# Design review: a minibinder against Mut7-C ubiquitin

The target is Mut7-C ubiquitin from Thermoflexus.

Target sequence: MIEIHLYGDLRRYIGQEDPRQDAVALLPYRPGTTVAEALRDLGVPLEEARHIFINGLYDPEGMRRALREGDRIGVFPQNMTMPHIRLFAPRATREG

Starting binder sequence: MNLSKKELRKILYKEIEKEAKIGKKYIDKLEKNGEDPKIVKKVRLKVTDAASRKYNRVDAFLSQ

The predicted pose of the binder on its target:
């Protein structure tokens, strides 16, 4: 199974309106499926999914990553400020 | 005088970032010491989830 956690306004795409509860979708793992394909299957517009965390690590190219069994994906909209992105981003992929 | 929602949001986000930094330092220490990758992943998920939930709750609370 794959866990997809939606934050901010993205939560509306799986009908979770209570902000005190997690907005989680469970999807079956299928080899070769990407994060983008999983989001499309949930009805999440890909242009609204700005930031992808894979298993607690920020991945700036997360939309195109192949999923693996047991993956936990966090998806954030572009209008949400999240300073912890910098803390968990790979330093080699930052501009500099 | 009470804080505005904008000012309160800024304070709460800064506190969440402060906590996340402490957790990140702990994760880095575990990795440096060669800790089991499964344990490191579990700790990392707990730290990032806590921050993510707190950001989400602050937005919801202050957006009423």
């Amino acid at each position: 199974m794959i866990e997809i956690h939606l934050y901010g306004d993205l939560r509306r795409y799986i009908g979770q309106e209570d902000p005190r509860q997690d907005a989680v979708a469970l999807l079956p793992y299928r080899p070769g499926t990407t994060v983008a394909e999983a989001l499309r299957d949930l009805g999440v517009p890909l242009e609204e999914a700005r930031h992808i965390f894979i298993n607690g690590l920020y991945d700036p190219e997360g939309m195109r990553r192949a999923l693996r069994e047991g993956d936990r994906i966090g998806v954030f909209p572009q209008n949400m400020t999240m300073p912890h992105i910098r803390l968990f981003a790979p330093r080699a992929t930052r501009e500099g | 005088m009470n804080l505005s929602k904008k000012e309160l949001r800024k304070i709460l986000y800064k506190e969440i970032e402060k906590e996340a930094k402490i957790g990140k330092k702990y994760i880095d220490k575990l990795e440096k010491n060669g800790e089991d990758p499964k344990i490191v992943k579990k700790v990392r998920l707990k730290v990032t989830d806590a921050a993510s939930r707190k950001y989400n709750r602050v937005d919801a609370f202050l957006s009423q």

All structures are computed, and each effect comes from comparing predicted interfaces, not from measurement.

## Helix 1 and the target's Pro83–His84 segment

The first design makes the mutation Lys32→Glu in the binder's helix 1, where the lysine has no consistent contact with the target. Predicted affinity is essentially unchanged, and the starting sequence remains the baseline. The glutamate finds no partner either, which probably explains why reversing the charge matters so little.

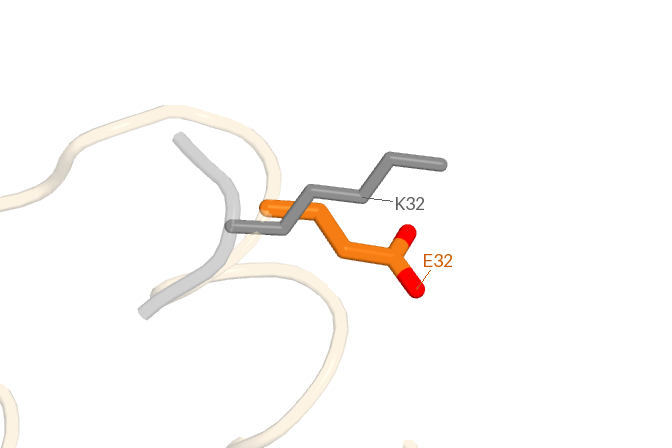
Lys32→Glu, with the old side chain in gray and the new in orange; target residues, blue in other close-ups, are too distant to appear. Here and below, any dashes link polar atoms that lie close in one sampled model; a bond that most other predictions lack is treated as absent in the text.

Glu17→Lys in helix 1 is paired with Ala51→Glu in helix 2. The original residues lie against target Pro83 and His84, respectively. Predicted affinity falls, and neither mutation is kept. The variant cannot be placed reliably on the target, so its contacts offer no explanation, and this design alone cannot separate the two effects.

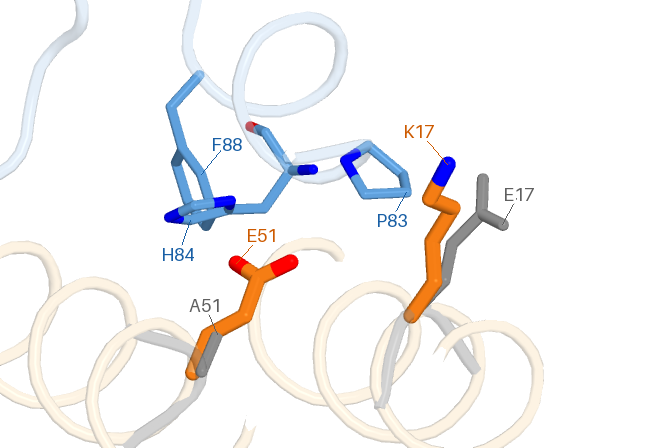
Glu17→Lys and Ala51→Glu, overlaid on the earlier design's pose, with target Pro83, His84 and Phe88.

Tyr13→Asp replaces a helix 1 ring that only grazes target Thr81. The mutation is predicted to improve binding and enters the baseline. Asp13 and binder Ile16 now rest against target Pro83, while binder Tyr55 leaves target His84 to meet Met80 and hydrogen bond to the Thr81 backbone. The smaller side chain may let both helices settle better around this loop.

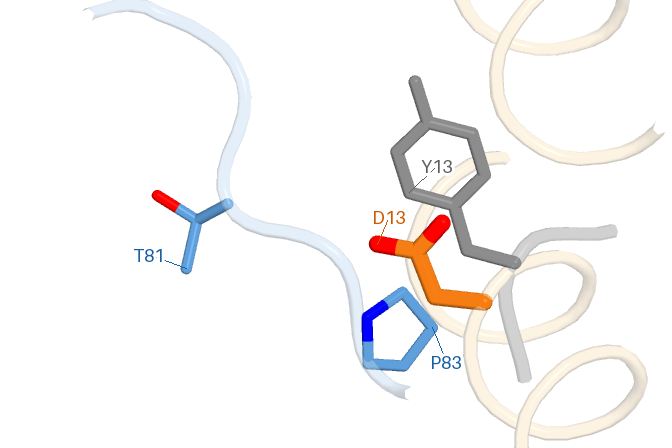
Tyr13→Asp beside target Thr81 and Pro83.

## The aromatic patch and its flanking loop

Two helix 2 mutations come together, Ser52→Phe and Asn56→Asp. The serine touches target Tyr7 and Phe76 and hydrogen bonds to His84; the asparagine touches target Tyr7 and hydrogen bonds to the Gly8 backbone. Predicted affinity rises, and both are carried forward.

Phe52 gives up the hydrogen bond but sits among target Tyr7, Phe53, Phe76 and Phe88. Asp56 keeps the asparagine's contacts and adds a salt bridge to target Arg11. Helix 1 adjusts too, with Glu17 hydrogen bonding to target His84 and Ala20 replacing Lys24 and Ile27 against target Phe88. Filling an aromatic patch and pairing a charge are both plausible gains, though their shares are unknown.

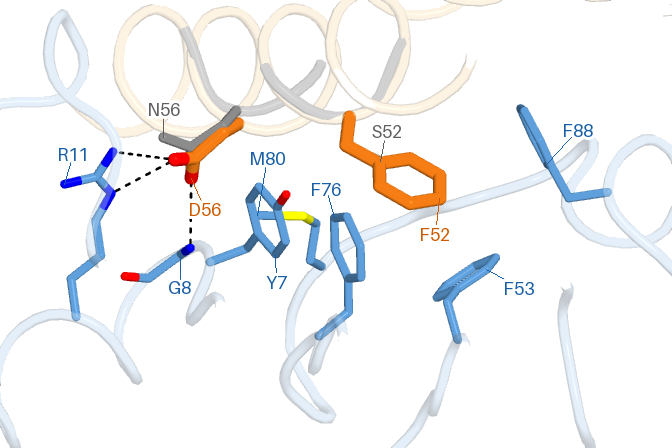
Ser52→Phe and Asn56→Asp with target Tyr7, Gly8, Arg11, Phe53, Phe76 and Phe88.

The next design combines Lys21→Glu, at a helix 1 contact with target Leu87, and Phe52→Leu, within the aromatic patch. The pair is predicted to impair binding and is dropped. Glu21 still meets Leu87, and Leu52 retains target Tyr7, Phe53 and Phe76 but misses Phe88. Leucine may fill the patch less well than a flat ring, although the charge reversal could also contribute, as could binder Arg53 now lying near the like-charged target Arg72.

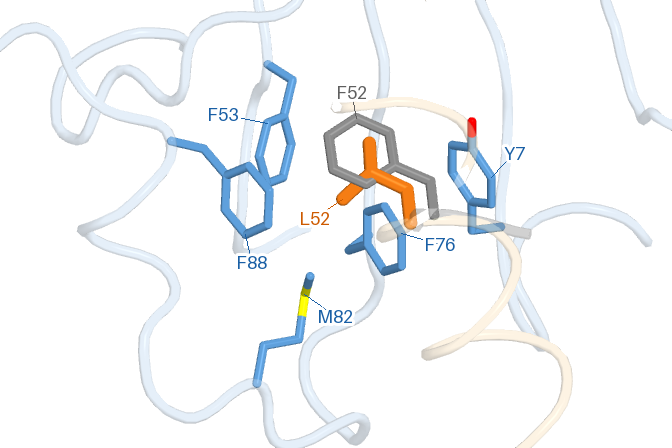
Phe52→Leu among target Tyr7, Phe53, Phe76 and Phe88.

Asp13→Glu lengthens the binder acid resting against target Pro83. Predicted affinity holds steady, so Asp13 stays. Glutamate keeps the proline contact, and binder Lys24 and Tyr55 pick up target Leu87 and Pro83, respectively. The site seems to have room for either acid.

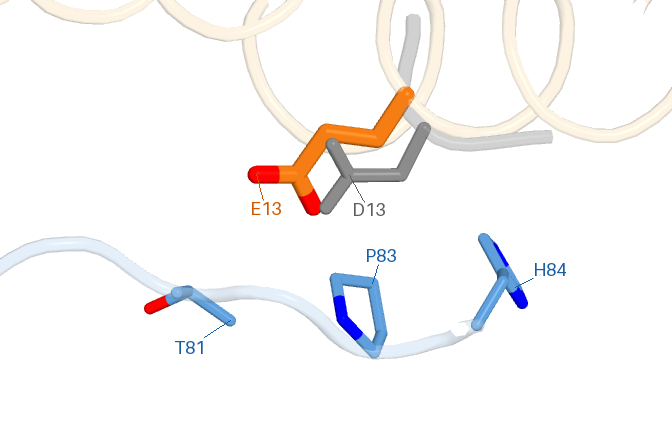
Asp13→Glu near target Thr81, Pro83 and His84.

## Helix 2, from the target's Asn55–Leu57 loop to Pro19

Thr48→Ser removes a methyl group from a helix 2 residue touching target Gly56 and Phe88. Predicted affinity rises, and this design becomes the baseline. Serine retains only the Phe88 contact, while binder Tyr55 gains one with target Pro83. Less bulk may help the helix seat itself, but the contacts do not settle the matter, since Tyr55 makes the same gain with Asp13→Glu to no benefit.

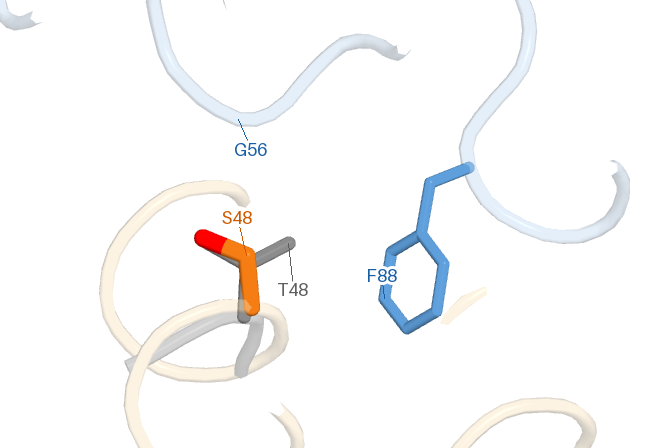
Thr48→Ser with target Gly56 and Phe88.

One helical turn away, Arg44→Ile changes a residue lying across target Gly56 and Leu57. This is predicted to impair binding, and the arginine is retained. Isoleucine touches the same residues, and binder Ser48 gains contact with Gly56, so no lost partner accounts for the result. A stiff, β-branched hydrophobic side chain may suit this loop less well than a flexible polar one.

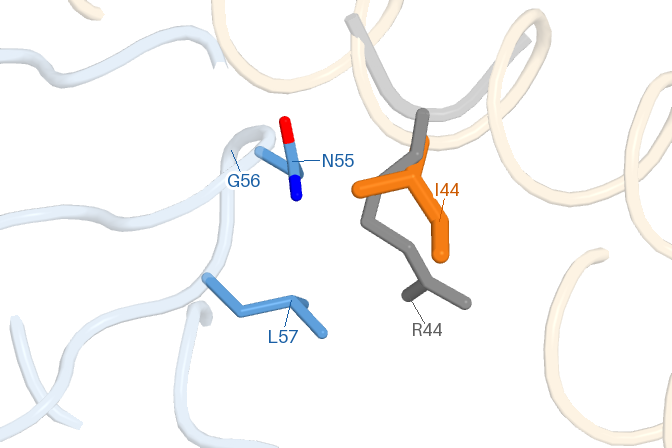
Arg44→Ile beside target Asn55, Gly56 and Leu57.

Farther along helix 2, Arg57→Lys exchanges one positive residue for another where the binder just brushes target Pro19. There is no appreciable change in predicted affinity, and the baseline stands. Lysine only skims target Pro19 and Arg20, as expected of a peripheral position.

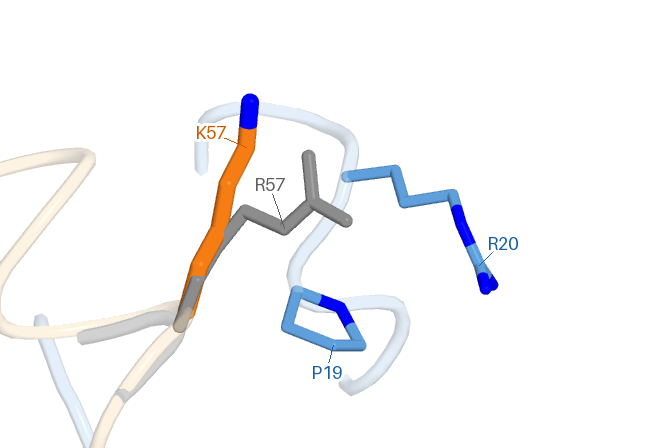
Arg57→Lys near target Pro19 and Arg20.

Lys41→Leu alters a helix 2 residue that touches target Asn55 and hydrogen bonds to the Gly70 backbone. Predicted affinity stays level, and the mutation is not adopted. Leucine preserves the Asn55 contact without the hydrogen bond, and binder Ser48 again reaches target Gly56. The bond may be worth little because water competes for it.

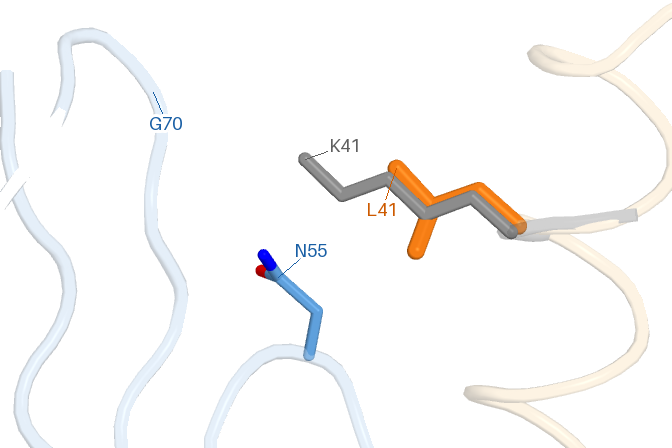
Lys41→Leu with target Asn55 and Gly70.

## Charged residues around the rim

In helix 1, Asp28→Tyr replaces an acid that forms a salt bridge with target Arg94. The mutation is predicted to leave binding much as it is, so Asp28 remains. Tyrosine leans against target Arg91 instead, and binder Ser48 meets target Gly56. Either the new contacts offset the lost bridge, or this end of the target contributes little.

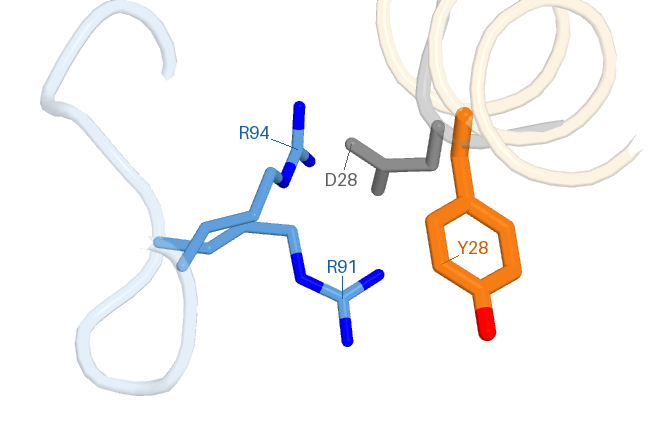
Asp28→Tyr near target Arg91 and Arg94.

Arg44→Glu reverses the binder's charge beside target Gly56 and Leu57. Predicted affinity is about the same, and the baseline keeps Arg44. Glutamate touches only Leu57, while binder Ser48 gains a hydrogen bond to the Gly56 backbone; binder Lys41 and Tyr55 lose contact with target Asn55 and Pro83, respectively. Positive charge thus seems dispensable at position 44, suggesting that isoleucine's drawback is its shape or lack of polarity.

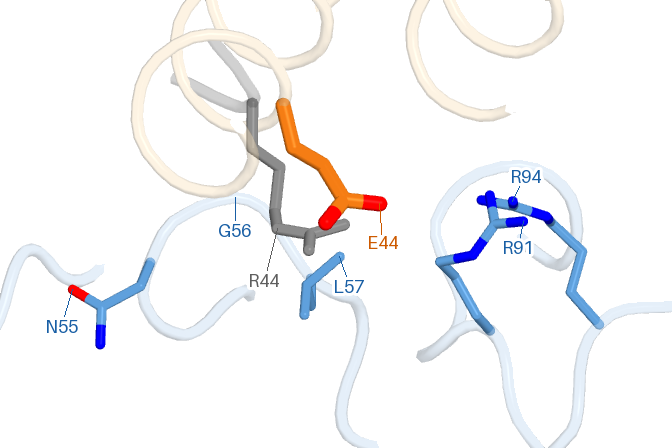
Arg44→Glu with target Asn55, Gly56, Leu57, Arg91 and Arg94.

Near the end of helix 2, Asp59→Glu extends a side chain that lies against target Met80. Predicted affinity hardly moves, and the design is set aside. Glutamate holds the same contact, and binder Phe52 adds target Met82. With no charged partner in contact, the longer acid appears to have little to gain.

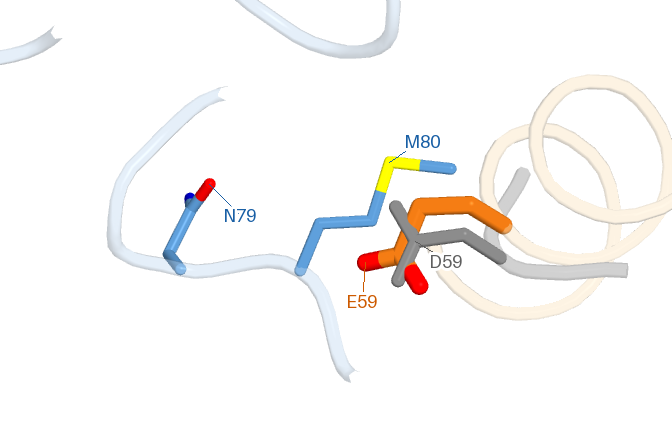
Asp59→Glu beside target Asn79 and Met80.

## Helix 1, from the target's His84 to Arg91

Glu17→Lys now comes alone, at a position where the baseline glutamate touches target His84. It is predicted to improve binding and is carried forward. Lysine keeps that contact, while binder Asp13 gains a hydrogen bond to His84 and binder Leu12 reaches target Pro83. Binder Phe52 loses target Phe88.

Removing a neighboring negative charge may help Asp13 orient toward the histidine. The result also casts suspicion on Ala51→Glu in the earlier pair, although the baseline has changed since then.

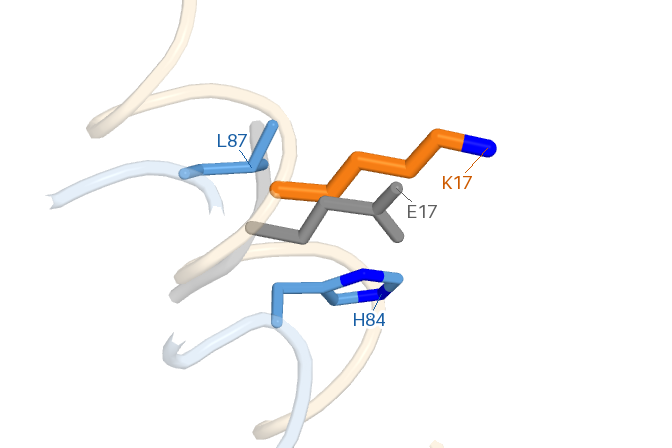
Glu17→Lys with target His84 and Leu87.

Lys17→Thr puts a short, neutral side chain at the same contact with target His84. Predicted affinity falls, so lysine stays. Threonine still touches the histidine, but binder Asp13 loses its hold on it and binder Leu12 leaves target Pro83. New contacts with target Leu87 and Phe88 apparently do not compensate. Position 17 seems to act through its neighbors, and threonine's weaker helix preference may add to the cost.

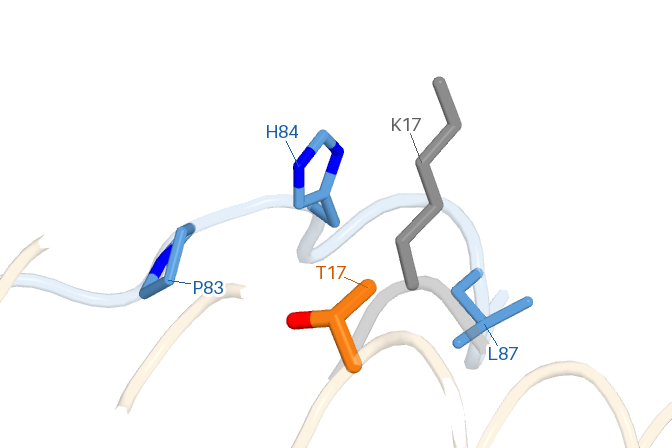
Lys17→Thr near target Pro83, His84 and Leu87.

Asp28→Lys reverses the charge of a binder residue that, in this baseline, rests against target Arg91. The predicted effect on binding is negligible, and the mutation is not kept. Lysine has no lasting target contact. Together with the tyrosine result, this suggests that little depends on position 28.

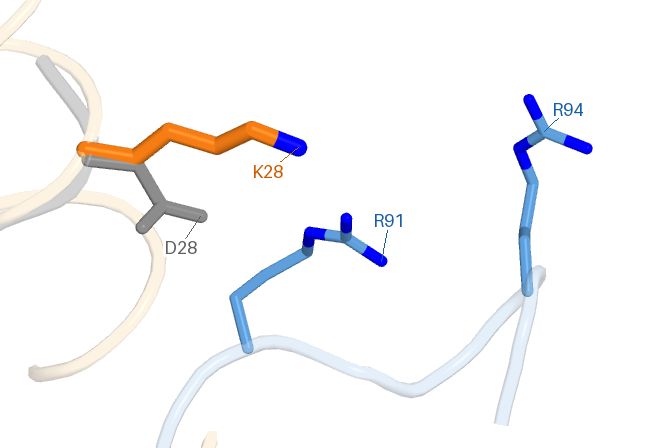
Asp28→Lys with target Arg91 and Arg94.

## The central face of helix 2 and its outlying contacts

Glu31→Lys replaces the helix 1 salt bridge partner of target Arg91, while Phe52→Met replaces the ring lying among target Tyr7, Phe53 and Phe76. Together they are predicted to impair binding, and both are discarded. Lys31 has no stable partner, Met52 touches the same aromatic residues, and binder Ile16 gains target Phe88. The cost could come from the broken salt bridge, the loss of ring-to-ring packing, or both.

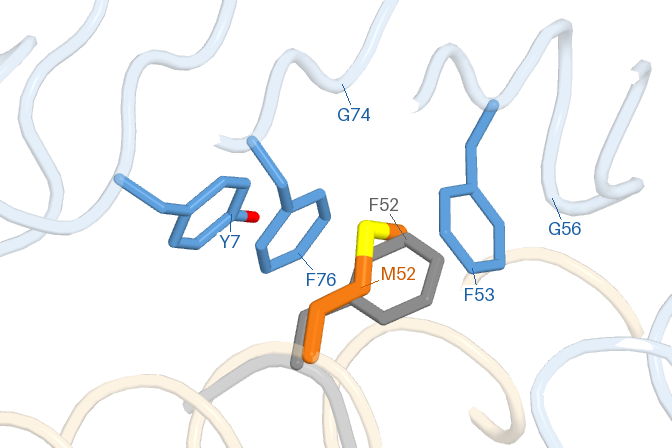
Phe52→Met among target Tyr7, Phe53 and Phe76.

Another design joins Lys41→Arg with Tyr55→Lys, both in helix 2. Lys41 contacts target Asn55 and the Gly70 backbone; Tyr55 lies against target Phe76, Met82 and Pro83 and hydrogen bonds to the proline's backbone. Predicted affinity falls sharply, and the baseline is unchanged.

Arg41 hydrogen bonds to both of the lysine's partners. Lys55 shifts to target Met80 and His84 and hydrogen bonds to Thr81, while binder Leu12 and Asp13 lose target Pro83 and His84, respectively. Putting a charge in place of a ring in a hydrophobic niche is the likelier cause, given that position 41 tolerates leucine, but neither mutation is tested alone.

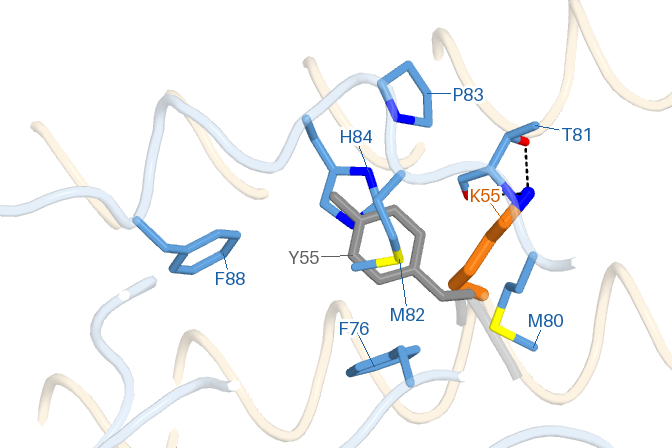
Tyr55→Lys with target Phe76, the Met80–His84 loop and Phe88.

Asp56→Tyr changes the helix 2 acid that touches target Tyr7, hydrogen bonds to the Gly8 backbone and pairs with Arg11. It is predicted to impair binding severely and is rejected. Tyrosine still meets Tyr7 and finds a hydrogen bond to the target's Pro19 backbone, but both original polar links vanish. Binder Leu12 and Asp13 again lose target Pro83 and His84. The site probably favors a compact acid, and a bulky ring may disturb the fit as far away as helix 1.

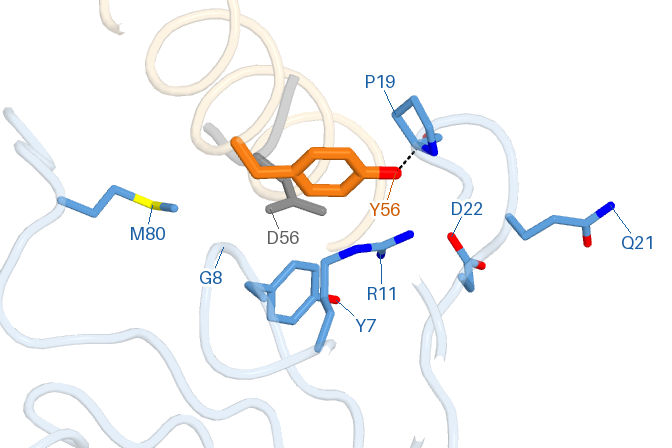
Asp56→Tyr with target Tyr7, Gly8, Arg11 and Pro19.

## The interface as a whole

The best design carries Tyr13→Asp, Glu17→Lys, Thr48→Ser, Ser52→Phe and Asn56→Asp. Its predicted affinity is far above that of the starting binder, and its interface is modelled with confidence.

Final binder sequence: MNLSKKELRKILDKEIKKEAKIGKKYIDKLEKNGEDPKIVKKVRLKVSDAAFRKYDRVDAFLSQ

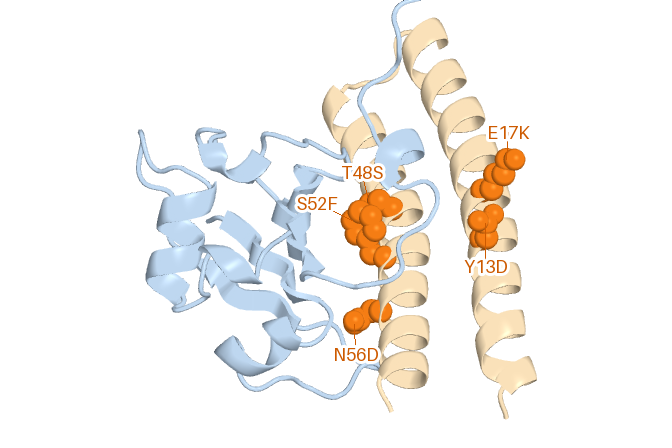
The final complex, with the target in pale blue, the binder in pale orange and side chains that differ from the start as orange spheres.

The predictions favor an interface centered on binder positions 52, 55 and 56. It places phenylalanine among target Tyr7, Phe53 and Phe76, tyrosine against target Phe76, Met82 and Pro83, and a short acid by target Gly8 and Arg11. The evidence is most direct for Asp56, since positions 52 and 55 change only alongside other mutations.

Around this center, they favor a small serine at binder position 48 near target Gly56 and Phe88, and an acid at 13 with lysine at 17 to engage target Pro83 and His84. Position 44 suits a flexible polar residue of either charge. The salt bridges from binder Glu31, Asp49 and Arg53 to target Arg91, Arg72 and Asp22 are reasonable to preserve, though none is tested alone. Binder positions 28, 32, 41, 57 and 59 tolerate the single mutations tried.

The predictions argue against a bulky ring at 56 and against the β-branched residues tried at 17 and 44. More tentatively, they disfavor glutamate at 51, an aliphatic replacement for the ring at 52 and lysine in place of the ring at 55.